A single tryptophan, the only one in its chain, marked the site examined here on the HPr-rel-A system PqqD family peptide chaperone from unclassified Methylocaldum. The site took in strands, a loop and a helical face, and mixed hydrophobic side chains with acidic ones.

The target sequence, possibly one domain of the protein, was: MTLRVVTLCSAARLKISPLWQDECVVFDAASCNTYAVPKLSAQILEMLQAEKELKTSTILAGINAKGDLDEQELIRVLDITLEEFQRLGLIEIIAS

The starting binder was a nanobody (VHH) of 125 residues: QVQLVESGGGSVQAGGSLRLSCAASGRTSSIFRMAWFRQAPGKERENVAVINLLTGYTYYAESVKGRFTISRDNAKNTVYLQMNSLKPEDTAVYYCAASTSLILNLNNPDNMDYWGQGTQVTVSS

Co-folded model of the target and the binder:
Amino acid sequence: MTLRVVTLCSAARLKISPLWQDECVVFDAASCNTYAVPKLSAQILEMLQAEKELKTSTILAGINAKGDLDEQELIRVLDITLEEFQRLGLIEIIAS
Amino acid sequence: QVQLVESGGGSVQAGGSLRLSCAASGRTSSIFRMAWFRQAPGKERENVAVINLLTGYTYYAESVKGRFTISRDNAKNTVYLQMNSLKPEDTAVYYCAASTSLILNLNNPDNMDYWGQGTQVTVSS
Repeated sequence: MTLRVVTLCSAARLKISPLWQDECVVFDAASCNTYAVPKLSAQILEMLQAEKELKTSTILAGINAKGDLDEQELIRVLDITLEEFQRLGLIEIIAS
Repeated sequence: QVQLVESGGGSVQAGGSLRLSCAASGRTSSIFRMAWFRQAPGKERENVAVINLLTGYTYYAESVKGRFTISRDNAKNTVYLQMNSLKPEDTAVYYCAASTSLILNLNNPDNMDYWGQGTQVTVSS
């Protein structure tokens, strides 16, 4: 996993709400778009709201805090999630 | 590349039932959502039901809630649409669709990566 630094876009204003058992709704006031996302993806956004800027290694540790999830699968899901969030204008990824 | 093949369409009288199937083949490990859409003559295509293959959660258009059920067979990457209490207004070509995105934009549900050829459903009164 390439170590990178991730931050919310400065224009992003997100409201995150539970939707169902393992999904959440993310409303982005900047774009007025509403997204359904896996709970894990919503957790990543919540971490970025709290800390503003995080290394990908810190995000990975946070989403697997219990340590009982397959790390290789989590890395794959994390990478896909970050690429999608960047494409949607929710985050910026800074190569380090 | 993913191929989607629908089956199970046909003609039925109002009040009847049909079960549609959509078999996905190819690089199916990259598919995170599957959906059914329908298009009646002269109308825009509309989303009918969506299933998240990672979580199992389902969404339904208001016009079909309580009558239609989307489900899956994890072993074979097949998705089903059970259609009960069919009405003439359910007459349409039904399309299976798949997305490689974990994130669904609820403002634009038509943004799917792969589409099937469609199967005709005709409900007569």

All structures and outcomes described here were computed, and none was measured in an experiment. Residues are numbered sequentially along each chain, not by an antibody scheme. Each trial was made from and compared with the template, the best design up to that point. The first template was the starting nanobody, which could not be placed reliably on the target.

In trial 1, the substitutions T58->I/I103->R, in CDR2 and CDR3 respectively, were predicted to impair binding. Neither design had a dependable pose, so contacts could not explain the result, and the pair was discarded.

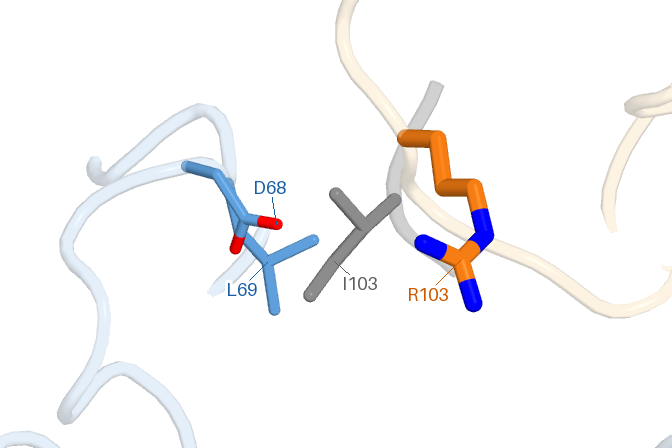
I103->R near target D68 and L69, with the old binder laid onto the new pose, the old side chain gray, the new one orange and target residues blue. The close-ups each come from a single predicted structure, whose polar contacts are dashed; the description keeps to bonds found in a majority of the models.

Trial 2, N105->Q in CDR3, had a negative predicted effect. The substitution kept the amide and lengthened the side chain by one carbon, but the binder's position remained too uncertain to suggest why this mattered.

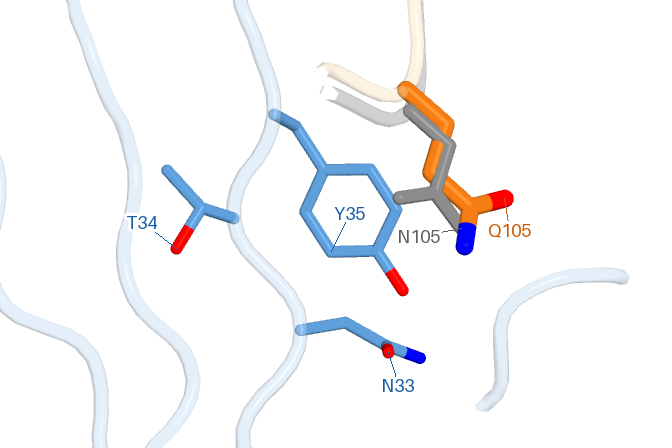
N105->Q with target N33, T34 and Y35.

With L106->H in trial 3, the modelled interaction became weaker. A hydrophobic CDR3 side chain gave way to a more polar ring, again with no trustworthy complex to interpret.

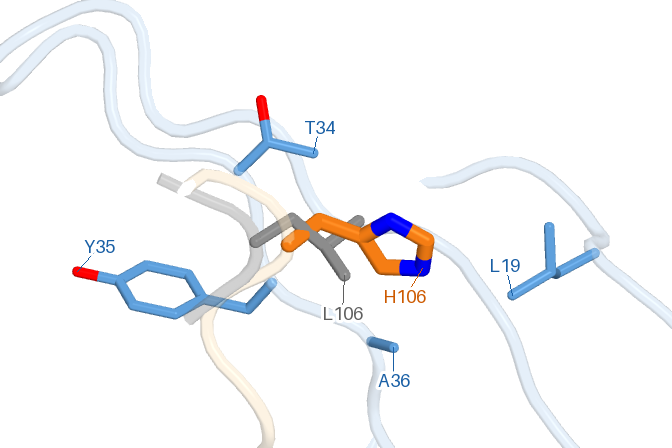
L106->H with target L19, T34, Y35 and A36.

Trial 4 made N107->R, which was also expected to hurt. A long, positively charged side chain in place of this CDR3 amide left the pose unresolved, and the starting nanobody remained the template.

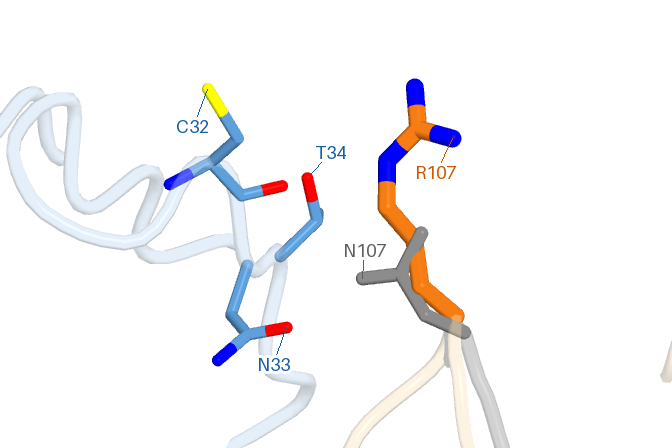
N107->R beside target C32, N33 and T34.

Trial 5 combined R33->Q/Y57->N and was predicted to improve binding. The nanobody now adopted a well-defined pose, in which N57 of CDR2 lay against target W20 and hydrogen-bonded to target D22 and E23. A compact amide can donate hydrogen bonds to acidic neighbours, which plausibly suited this corner of the site. Binder Q33, in CDR1, made no persistent contact, although an indirect contribution could not be excluded. Both substitutions were carried forward.

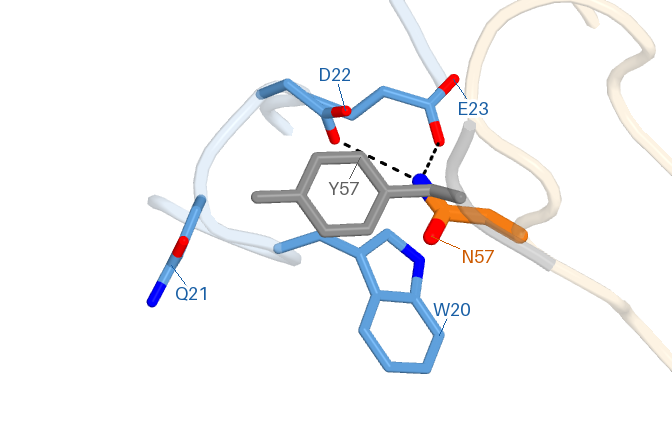
Y57->N with target W20, Q21, D22 and E23.

In trial 6, L54->R in CDR2 had a positive predicted effect and entered the template. Neither the leucine nor the arginine touched the target consistently at this stage, so direct contacts did not account for the gain. Longer-range attraction to the acidic site was one possibility.

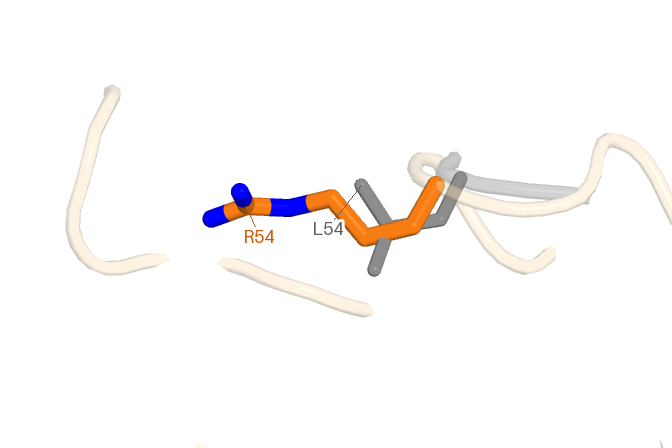
L54->R, with no target residue close enough to be drawn.

Trial 7, the reversion N57->Y, was predicted to be harmful. The asparagine had rested against target W20 and E23 and hydrogen-bonded to D22 and E23, whereas the tyrosine only packed against L19 and E23. Binder T55 gained a hydrogen bond to target E23, but binder Y59 lost its own, along with its contact with target L19. The bulkier ring apparently disturbed a shared polar network, which supported a role for N57 in the gain of trial 5.

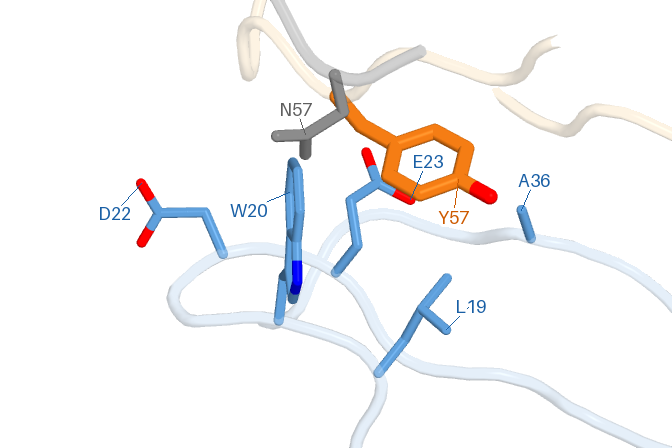
N57->Y with target L19, W20, D22 and E23.

The modelled interaction also weakened with Y59->F in trial 8. This CDR2 tyrosine had contacted target L19, W20 and A36 while hydrogen-bonding to E23, and phenylalanine held none of these contacts steadily. Since the two residues differ only by a hydroxyl, that group probably anchored the ring where it could pack.

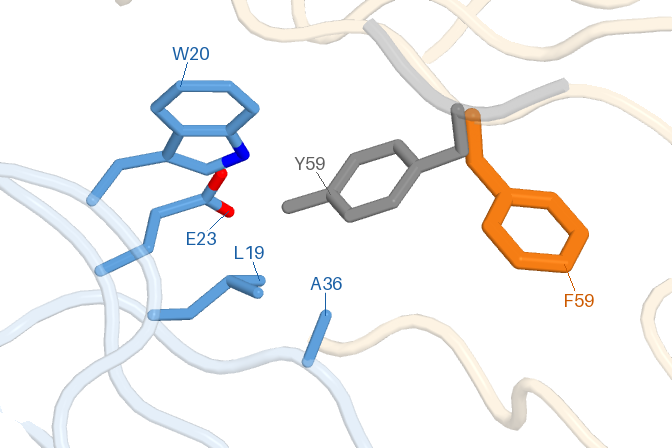
Y59->F with target L19, W20, E23 and A36.

Trial 9, Y59->F/L102->F, was expected to impair binding. Binder F59 kept only the contact with target L19, and binder N57 stopped packing against target E23. In CDR3, L102 had touched target P38 and I80 and formed a backbone hydrogen bond to E84. Phenylalanine extended the packing to T81 and E84 but lost that bond, so the added surface did not appear to repay the losses in the two loops.

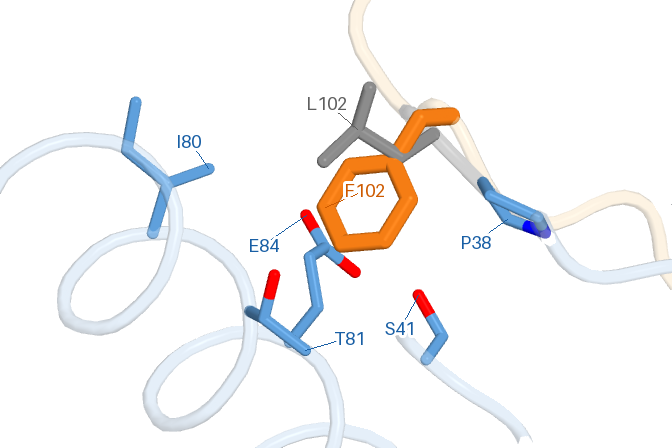
L102->F with target P38, I80, T81 and E84.

In trial 10, N57->S/L106->Y had a strongly negative predicted effect, and the binder could no longer be placed with confidence. In the template, L106 had lain along target T34, Y35 and A36, pairing its backbone with that of T34. Tyrosine may have been too large there, or serine too short to reproduce the bonds from binder N57 to target D22 and E23. The trial did not separate these possibilities.

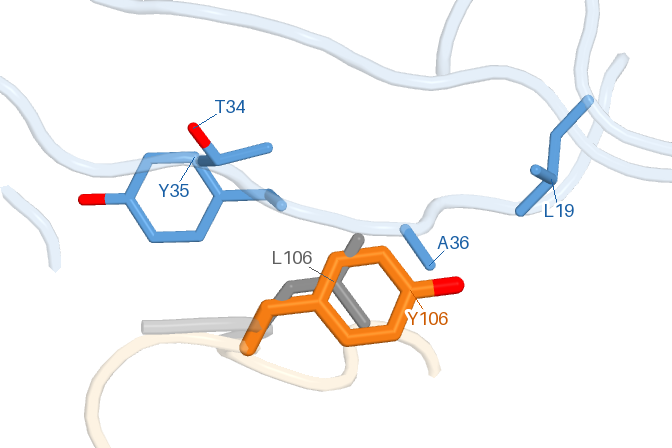
L106->Y with target L19, T34, Y35 and A36.

M112->R, in trial 11, was predicted to be very harmful. The defined pose disappeared even though this CDR3 methionine had made no lasting contact with the target. The interface therefore offered no explanation, although a charge here might have disturbed the loop's own conformation.

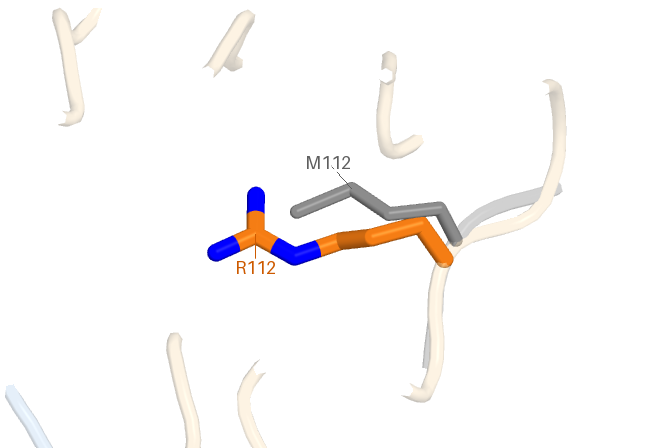
M112->R, with no target residue near enough to be shown.

Trial 12 introduced T100->Y/N105->L into CDR3, and the modelled interaction became much weaker. Binder T100 had only grazed target E84, while binder N105 had leaned on target Y35. The variant had no reliable pose, leaving it unclear whether the added bulk or the lost amide mattered more.

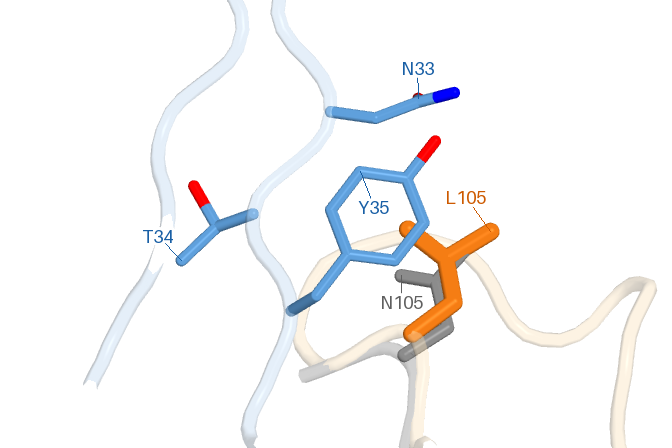
N105->L with target N33, T34 and Y35.

In trial 13, N52->R in CDR2 was predicted to improve binding greatly. The asparagine had scarcely reached target E23, whereas the arginine packed against it and formed a salt bridge. Greater length and a positive charge seemed to complement a carboxylate already engaged by binder N57 and Y59. This design became the template.

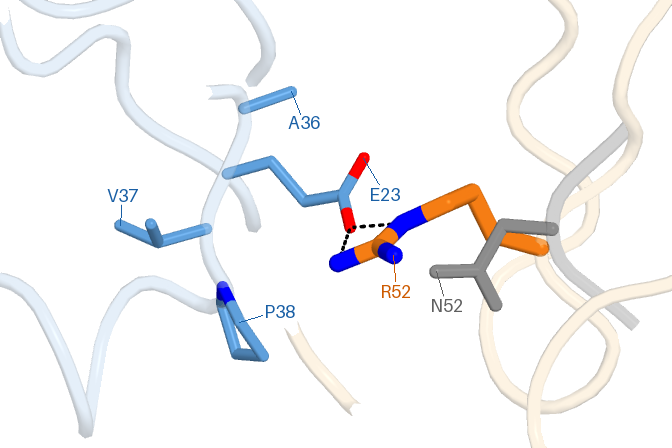
N52->R with target E23, A36, V37 and P38.

Trial 14, N105->Y/N107->Y, was expected to hurt severely. Binder Y105 kept the contact with target Y35 and added L88, and binder L104 gained packing against target A36. Binder Y107, however, merely rested on target T34, whose backbone the asparagine had hydrogen-bonded. That bond may have been worth more than the new packing, though the two substitutions were not tested apart.

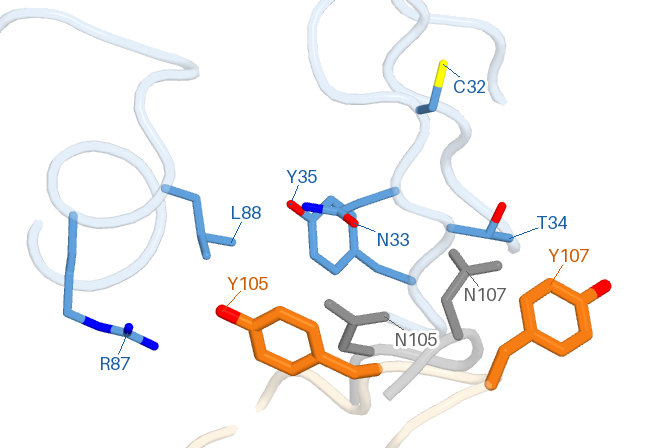
N105->Y/N107->Y with target N33, T34, Y35 and L88.

The predicted effect of Y59->I/L102->F in trial 15 was negative. Isoleucine touched only target W20, giving up the tyrosine's hydrogen bonds to W20 and E23 and its packing against L19 and A36. Binder F102 again exchanged the backbone bond to target E84 for wider packing. Although binder T55 gained a hydrogen bond to target E23, binder F32 and I103 lost their packing against target I80 and E84 respectively, suggesting a shifted fit along the helix.

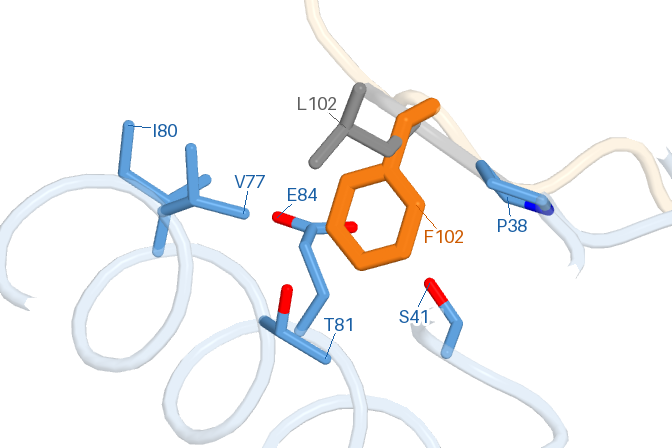
L102->F with target P38, V77, I80, T81 and E84.

Trial 16, L102->Y/L104->E, was predicted to impair binding sharply and left no dependable pose. Binder L104 had paired its backbone with that of target A36, while binder L102 had covered target P38 and I80. A negative charge brought toward an acidic site, a larger and more polar ring on a hydrophobic patch, or both could have been responsible.

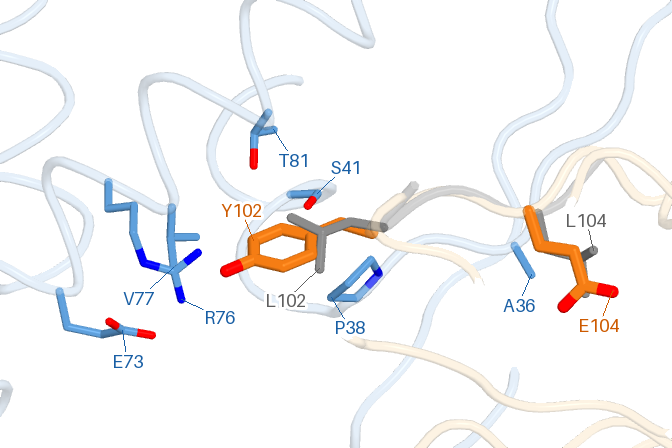
L102->Y/L104->E with target A36, P38, E73, V77 and T81.

With S101->I/L102->F in trial 17, the modelled interaction grew weaker. Isoleucine replaced the serine's hydrogen bond to target E84 with simple packing, and binder F102 added target V77 but lost the backbone bond to E84. Binder N111 gained a hydrogen bond to that glutamate, while binder F32 lost contact with target I80. The original polar contacts with E84 thus seemed preferable, although L102->F was never tried alone.

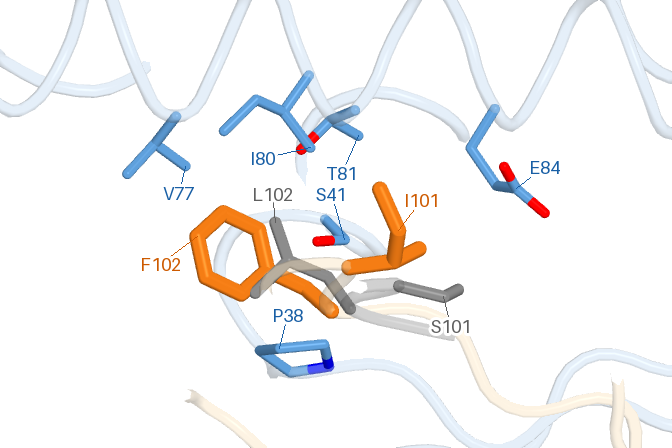
S101->I/L102->F with target P38, V77, I80 and E84.

The best design overall was that of trial 13, which carried R33->Q/N52->R/L54->R/Y57->N. It had a confidently modelled interface and was predicted to bind far better than the starting nanobody.

Its sequence was: QVQLVESGGGSVQAGGSLRLSCAASGRTSSIFQMAWFRQAPGKERENVAVIRLRTGNTYYAESVKGRFTISRDNAKNTVYLQMNSLKPEDTAVYYCAASTSLILNLNNPDNMDYWGQGTQVTVSS

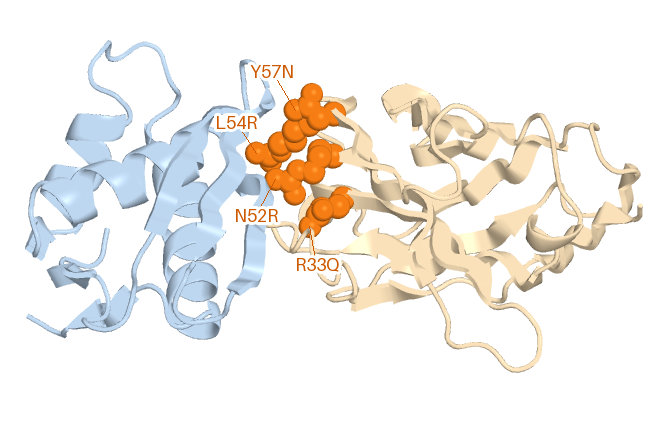
The whole final complex, with the target pale blue, the binder pale orange and the side chains that differ from the start as orange spheres.

Taken together, the predictions favored a binder whose CDR2 surrounded target E23 with complementary polar groups: a long cation at position 52, a small amide at 57 that also reached target W20 and D22, and a tyrosine at 59 with its hydroxyl intact. Arginine was also preferred to leucine at 54, where in the final model it formed a salt bridge with target E73, despite lying near the like charge of target R76.

In CDR3, the predictions favored the starting residues. Binder L104, L106 and N107 hydrogen-bonded to the target backbone at A36 and T34, while binder S101 and the backbone at 102 and 103 engaged target E84. Aliphatic side chains supplied much of the packing, with L102 on target P38 and I80, and I103 among target Y35, V37, F85 and L88. The changes to avoid were removal of the hydroxyl at 59, a return to tyrosine at 57, arginine at 112 and, on the evidence of paired substitutions only, new aromatic rings in CDR3. Variants that gained packing while giving up established hydrogen bonds were consistently predicted to bind less well.